Substitutions in a minibinder against a putative cupin region from Bifidobacterium

Target sequence: MDAIRMTSAHTALMEQFPIEKDAIERHSIIENPLVQNELVVLDAGQEIAEHASDQLVIVTLINGSIEFTVQDTVQYMHGGDVIYMVPGELHKVKAMEQSYMSLTKINAKAVDCLEDEEAEKEAKALEKEEADAGKCDGCGCGK

Starting binder sequence: SKLEPELFILVLQLTQHVNAIAALLMIIKDLKKNGADEKTIRKYRRAYRKVIKELIKTYKKFRKVLKKYEEEEAAQ

Backbone model:
Amino acid sequence: MDAIRMTSAHTALMEQFPIEKDAIERHSIIENPLVQNELVVLDAGQEIAEHASDQLVIVTLINGSIEFTVQDTVQYMHGGDVIYMVPGELHKVKAMEQSYMSLTKINAKAVDCLEDEEAEKEAKALEKEEADAGKCDGCGCGK
Amino acid sequence: SKLEPELFILVLQLTQHVNAIAALLMIIKDLKKNGADEKTIRKYRRAYRKVIKELIKTYKKFRKVLKKYEEEEAAQ
């Protein structure tokens, strides 16, 4: 493999996913019940309001600069930085400059469902016979 | 969520699984669009499912290590 010098891994991003003035744009890369991944494109000054997720959230800042607050701890991220929030941690984002970030969410409930594979096989046989076979209150195995 | 290096390495591994999943989904989409035979598409779907299983395995490790760390903090 030749040594590829990427003058900016973000040059193609700016051409394919240009920054929209005063906006946040989200581009879905992976969408399934276990894992979601999006490219989030933020103009400078844009904010994502404080919230928590019941999923593990991982953010990789591809390019730009963001103020990332987890609980009450403020962290300033630059390109290449990675942060994660476990389920229940409050977080918010402010783009200090035009920014591209990769946002990943992993569904703990779906993982727990698959963790109980043998019990799930028995439950599946029963679920097929019921009208609501795709729903499970303690386990979201209705995918 | 800046902690033990072991947790951070697991987060990076999860990121690599996600990258592989994204690449495999794009390959499968392109194969379908270009009319590739079902045997070829099935091969990549199997690879995709293998990476999903690895992601689940890595996530379970992450939870186990995180719980251990939280218990050590509570025991101070």

None of these binders has been made or tested; all structures and binding effects are computed predictions.

Trial 1. Y59F+L66Y alters the binder's second helix, where Y59 lies against target L56, I106, A108 and V111, and L66 against target V86. Once both substitutions are in place, the binder is predicted to bind more tightly, and this design becomes the reference. Both positions keep their partners. Shedding a hydroxyl may suit the nonpolar patch around F59, and Y66 may cover V86 better, but the two effects cannot be separated.

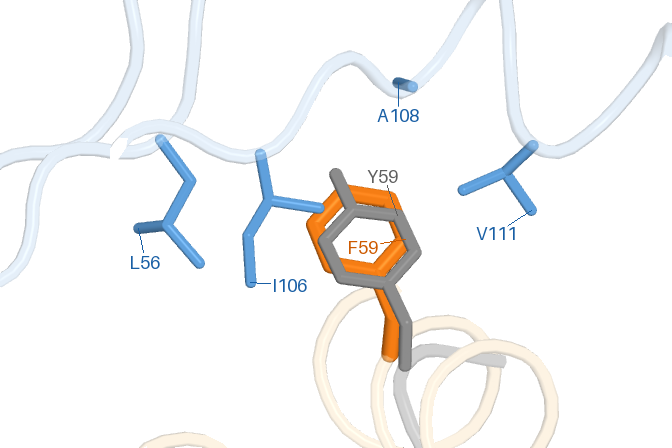
Y59F with target L56, I106, A108 and V111 (old side chain gray, new one orange, target residues blue). The close-ups each come from a single predicted structure, whose polar contacts are dashed; only those that persist from model to model count as bonds in the text.

Trial 2. Consider L14Q+I56Y, which replaces first-helix L14, touching target I58 and I106, and second-helix I56, touching target L34, V111 and L114. Predicted binding is far worse, and the reference stands. The binder cannot be placed reliably on the target. A polar amide or a bulky ring could each disrupt these aliphatic contacts.

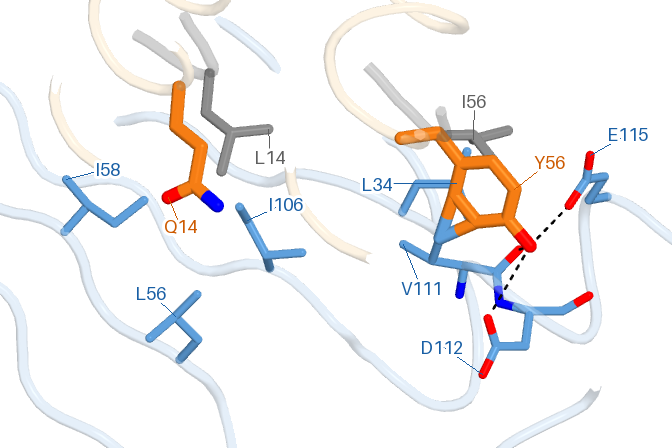
L14Q+I56Y with target L34, L56, I58, I106 and V111.

Trial 3. L14M+R49E changes binder L14, next to target I58 and I106, and second-helix R49, which has no stable partner. The pair appears to improve predicted binding and is carried forward. M14 touches target L56 and I58, while E49 stays unengaged. Binder L55 gains target V35, and binder I52 loses target L34. Flexible methionine may fit this hydrophobic surface better, though the charge reversal could also contribute.

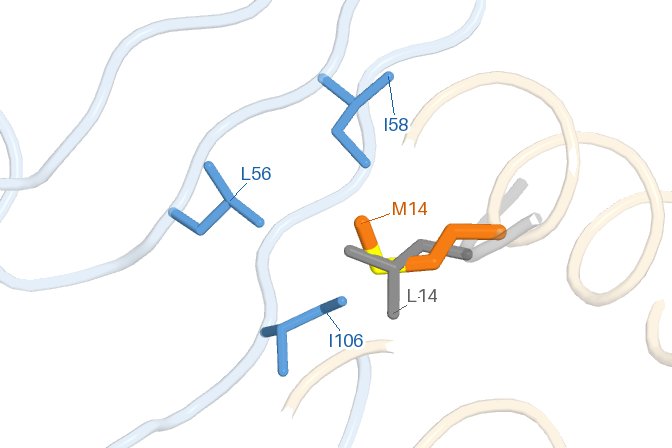
L14M with target L56, I58 and I106.

Trial 4. Y66D replaces the binder ring that now rests on target Y84 and V86. With this substitution, the binder is expected to bind far more loosely, so Y66 stays. D66 only grazes V86. A short, charged side chain probably cannot cover this nonpolar patch as leucine or tyrosine can.

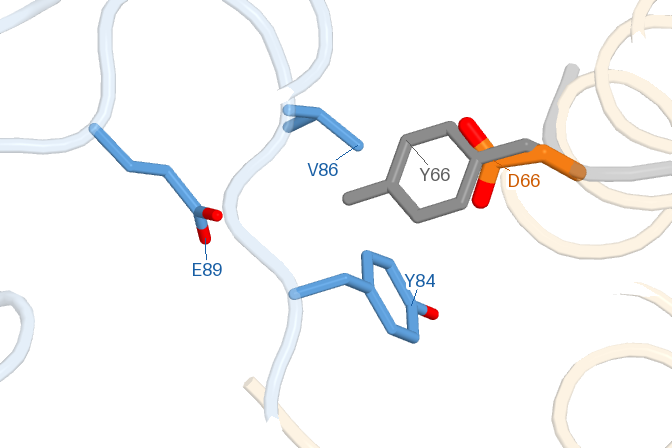
Y66D with target Y84, V86 and E89.

Trial 5. Consider N34L+Y48E, at binder N34, which has no lasting target contact, and second-helix Y48, which hydrogen-bonds to target N32. The pair tends to leave predicted binding about the same and is not kept. Neither new residue engages the target. The hydrogen bond seems dispensable, unless N34L offsets its loss.

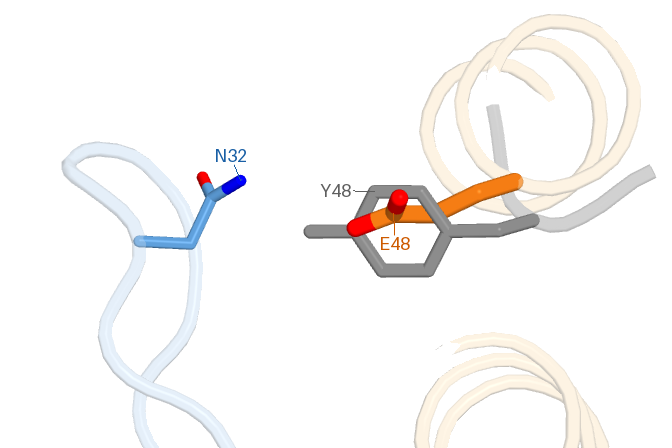
Y48E with target N32.

Trial 6. I21M changes a first-helix residue in contact with target I30. It appears to strengthen binding in the model and enters the reference. M21 reaches V35 as well as I30; binder M14 gains target I106, while binder L55 loses V35. The longer, unbranched side chain probably spans this hydrophobic site better.

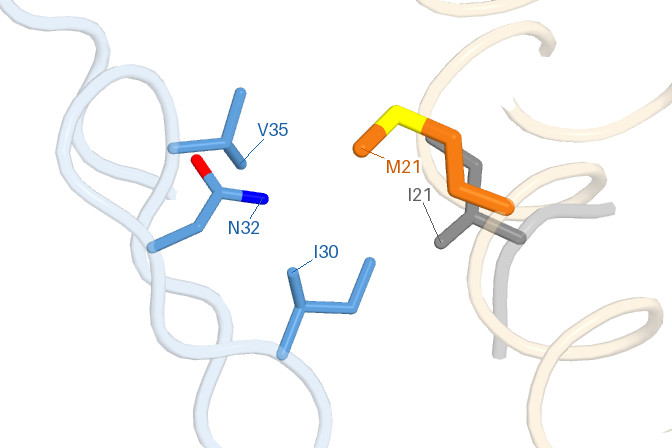
I21M with target I30, N32 and V35.

Trial 7. M14H replaces the binder methionine nestled among target L56, I58 and I106. Once it is introduced, predicted binding is much looser, and M14 is retained. H14 keeps I58 and I106 but not L56. Binder A22 and Y48 lose target I30 and N32, while binder K2 gains a backbone hydrogen bond with target Y84 and binder L55 regains target V35. The site likely disfavors polar groups, consistent with the L14Q result.

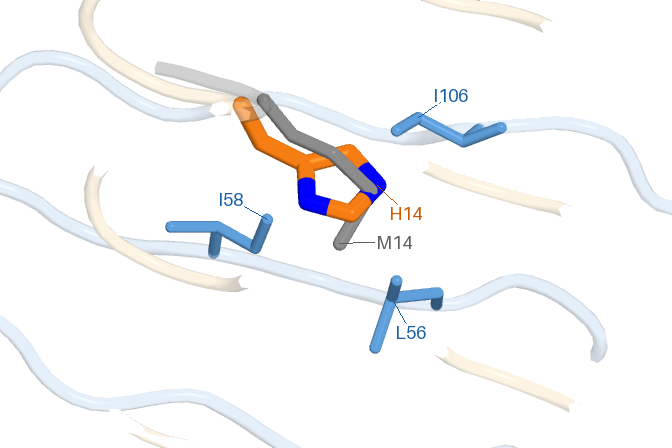
M14H with target L56, I58 and I106.

Trial 8. Consider L12V+L55H, where first-helix L12 brushes target V82 and second-helix L55 leans on target L34. The pair greatly worsens computed binding and is dropped. V12 has no stable contact, and H55 shifts to target V35. Binder M14 loses target L56 and I106, and binder K60 loses a salt bridge to target E115. A polar ring at 55 may unsettle the neighboring packing, but L12V could share responsibility.

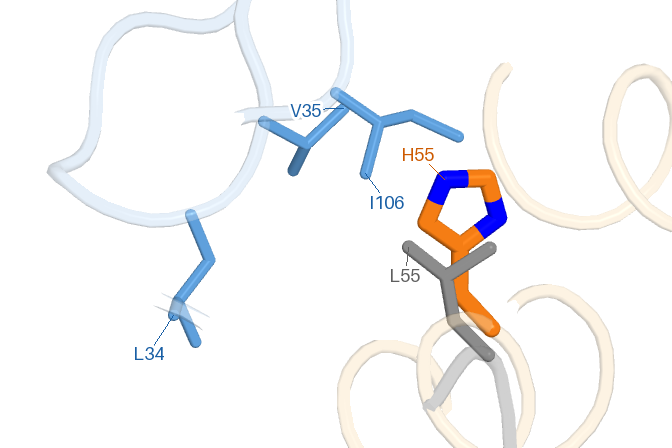
L55H with target L34, V35 and I106.

Trial 9. M21V shortens the binder side chain that spans target I30 and V35. It appears to impair predicted binding, so the reference keeps M21. V21 touches only I30, and binder M14 loses target I106. Like isoleucine, branched valine seems to lack the reach for V35.

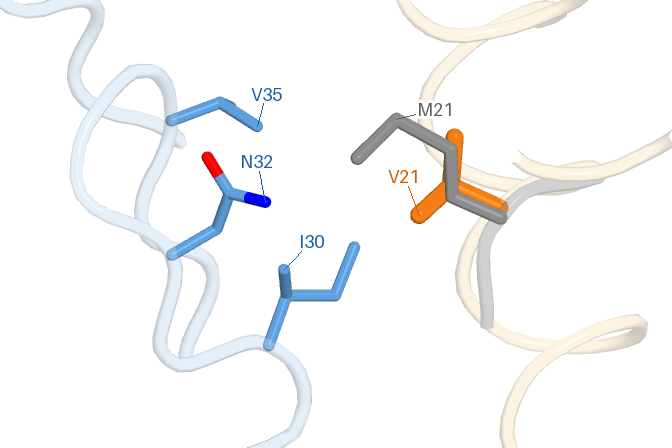
M21V with target I30, N32 and V35.

Trial 10. L25W+Y66F changes first-helix L25, against target I30, and binder Y66, against target V86. Carrying both, the binder is predicted to bind far more weakly, and the reference is unchanged. F66 keeps V86, whereas W25 leaves I30 and only skims target I29. Tryptophan's bulk is the likelier cause, although the lost hydroxyl at 66 is not tested alone.

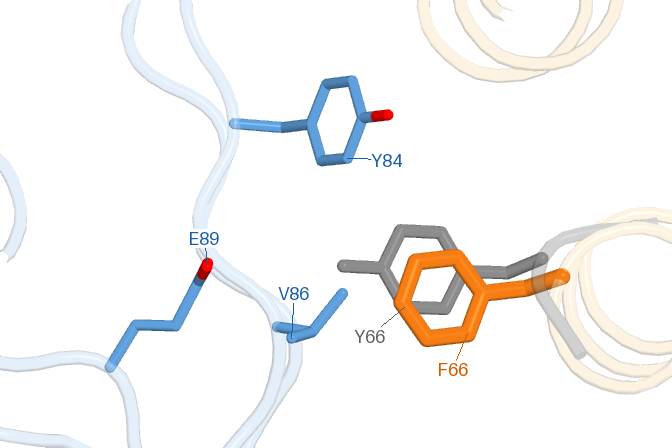
Y66F with target Y84, V86 and E89.

Trial 11. Consider I56V, which trims the binder residue touching target L34, V111 and L114. It tends to leave modelled binding much as it was, and I56 stays. V56 retains only L34, suggesting that the other contacts add little at this position.

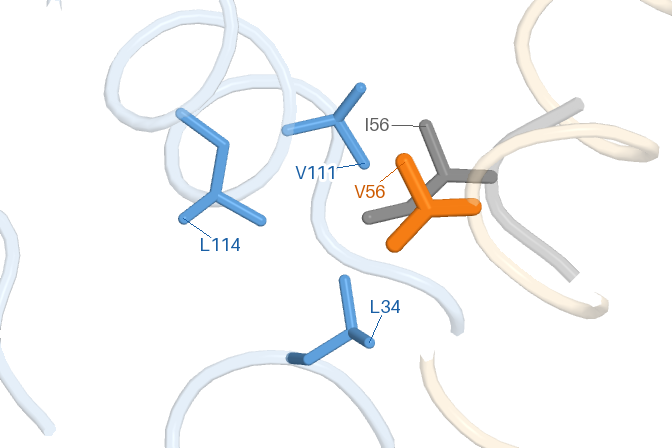
I56V with target L34, V111 and L114.

Trial 12. V18K+L25Y alters first-helix V18, which sits against target V35, N37 and T104, and binder L25, beside target I30. The pair appears to impair predicted binding severely and is set aside. No dependable bound arrangement emerges. Burying a long, charged lysine is probably costly, and tyrosine may crowd the I30 site.

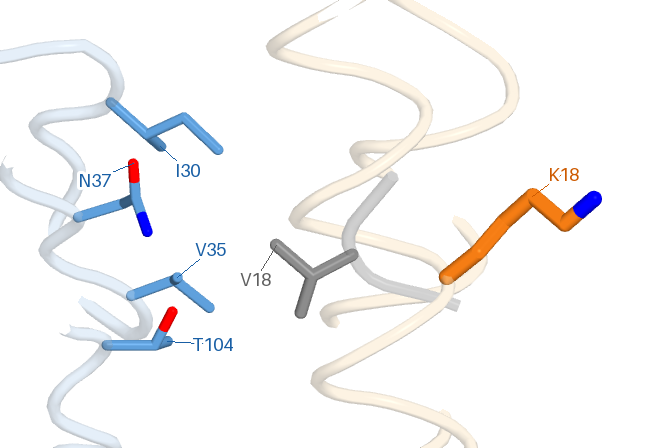
V18K with target I30, V35, N37 and T104.

Trial 13. A23D places a carboxylate at a first-helix position with no consistent target contact. Once it is added, the binder is expected to bind more tightly, and the variant becomes the reference. D23 hydrogen-bonds to the backbone of target A9. Binder M26 also gains A9 and binder L55 gains target V35, while binder A22 loses target I30. The carboxylate plausibly accepts a backbone NH, anchoring an additional patch of the target.

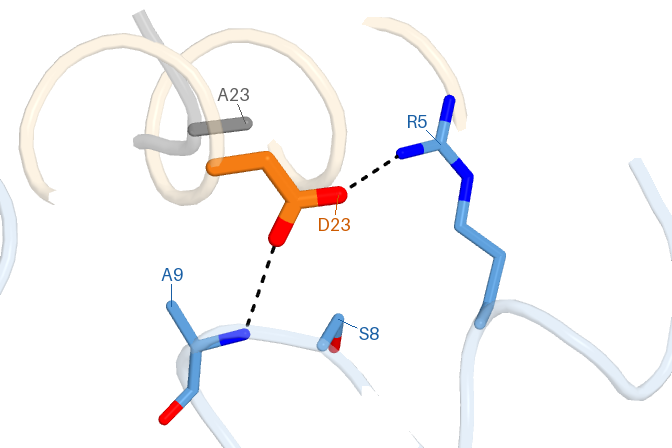
A23D with target R5, S8 and A9.

Trial 14. Consider L25F+F59W, which enlarges binder L25, on target I30, and binder F59, on target L56, I106, A108 and V111. Predicted binding is much worse, and neither substitution is kept. F25 gives up I30 for marginal contact with target I29. W59 hydrogen-bonds to target D112 but loses I106. Either ring may be too large for its site.

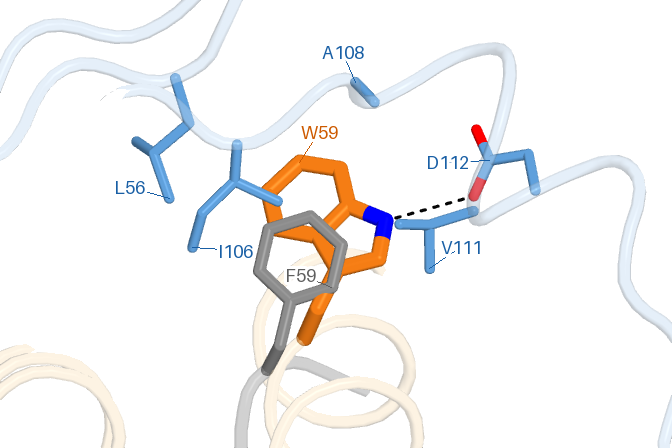
F59W with target L56, I106, A108, V111 and D112.

Trial 15. L25Y+F62A changes binder L25, against target I30, and second-helix F62, against target L56, Y84 and V86. The pair appears to weaken computed binding sharply, leaving the reference in place. Y25 turns to target L126, and A62 has no stable partner. Binder L7 and F8 gain target Y84, binder A22 regains target I30, and binder L55 loses target V35. Both the vacated space at 62 and the displacement at 25 may contribute.

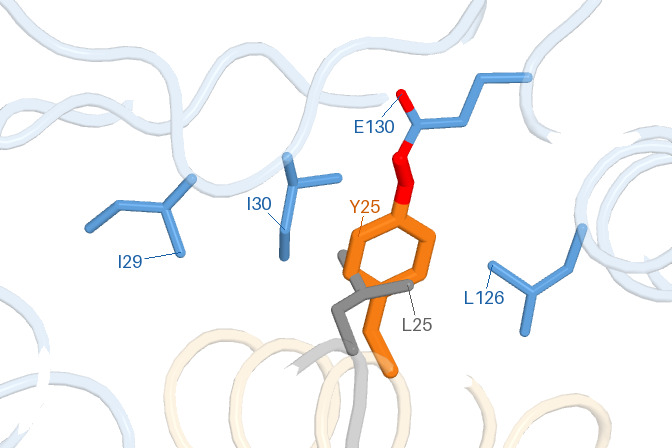
L25Y with target I29, I30, L126 and E130.

Trial 16. A20T changes a first-helix residue that lightly touches target R5. With threonine there, the binder is predicted to bind about as before, and A20 is retained. T20 makes no persistent contact, so the position seems peripheral.

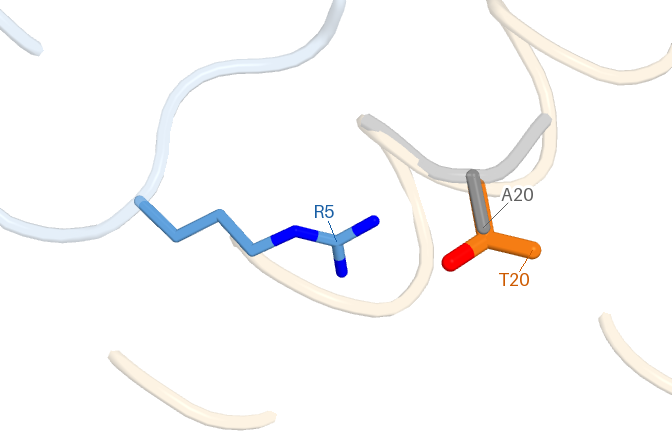
A20T with target R5.

The best design is the reference from trial 13, carrying L14M+I21M+A23D+R49E+Y59F+L66Y. Its interface is modelled with confidence, and its predicted binding is far better than that of the starting binder.

Final binder sequence: SKLEPELFILVLQMTQHVNAMADLLMIIKDLKKNGADEKTIRKYRRAYEKVIKELIKTFKKFRKVYKKYEEEEAAQ

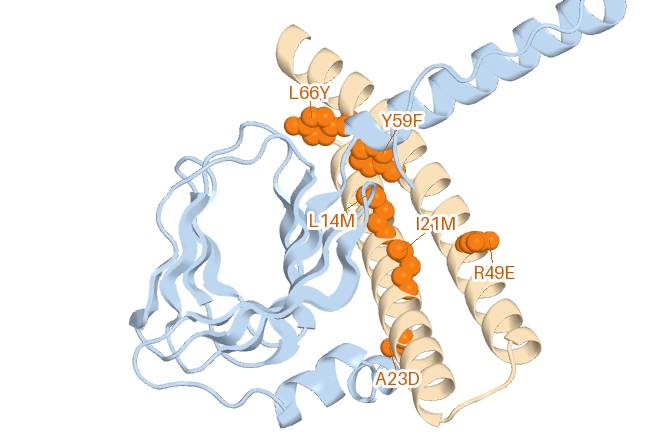
The final complex, with the target pale blue, the binder pale orange and side chains that differ from the start as orange spheres.

The predictions favor a largely hydrophobic interface across both binder helices. On the first, they favor flexible methionines at 14, against target L56 and I58, and at 21, bridging target I30 and V35. Binder V18 sits against target N37 and T104, L25 covers target I30, and D23 supplies a hydrogen bond to the target A9 backbone. Binder F8 and V11, never varied, cover target V82, I58 and Y84.

On the second helix, the favored design has aliphatic residues at 55 and 56, facing target V35 and L34, with isoleucine or valine serving at 56. Binder F59, F62 and Y66 lay aromatic rings over the target surface that includes L56, Y84, V86, I106 and V111. Binder R63, also never varied, forms a salt bridge with target D112.

The clearest changes to avoid, each predicted to weaken binding alone, are histidine at binder position 14, valine at 21 and aspartate at 66. Aromatic residues at 25 accompany a large predicted loss every time, though always alongside another substitution. Q14, K18, H55, Y56, W59 and A62 in the binder are likewise suspect on paired evidence only.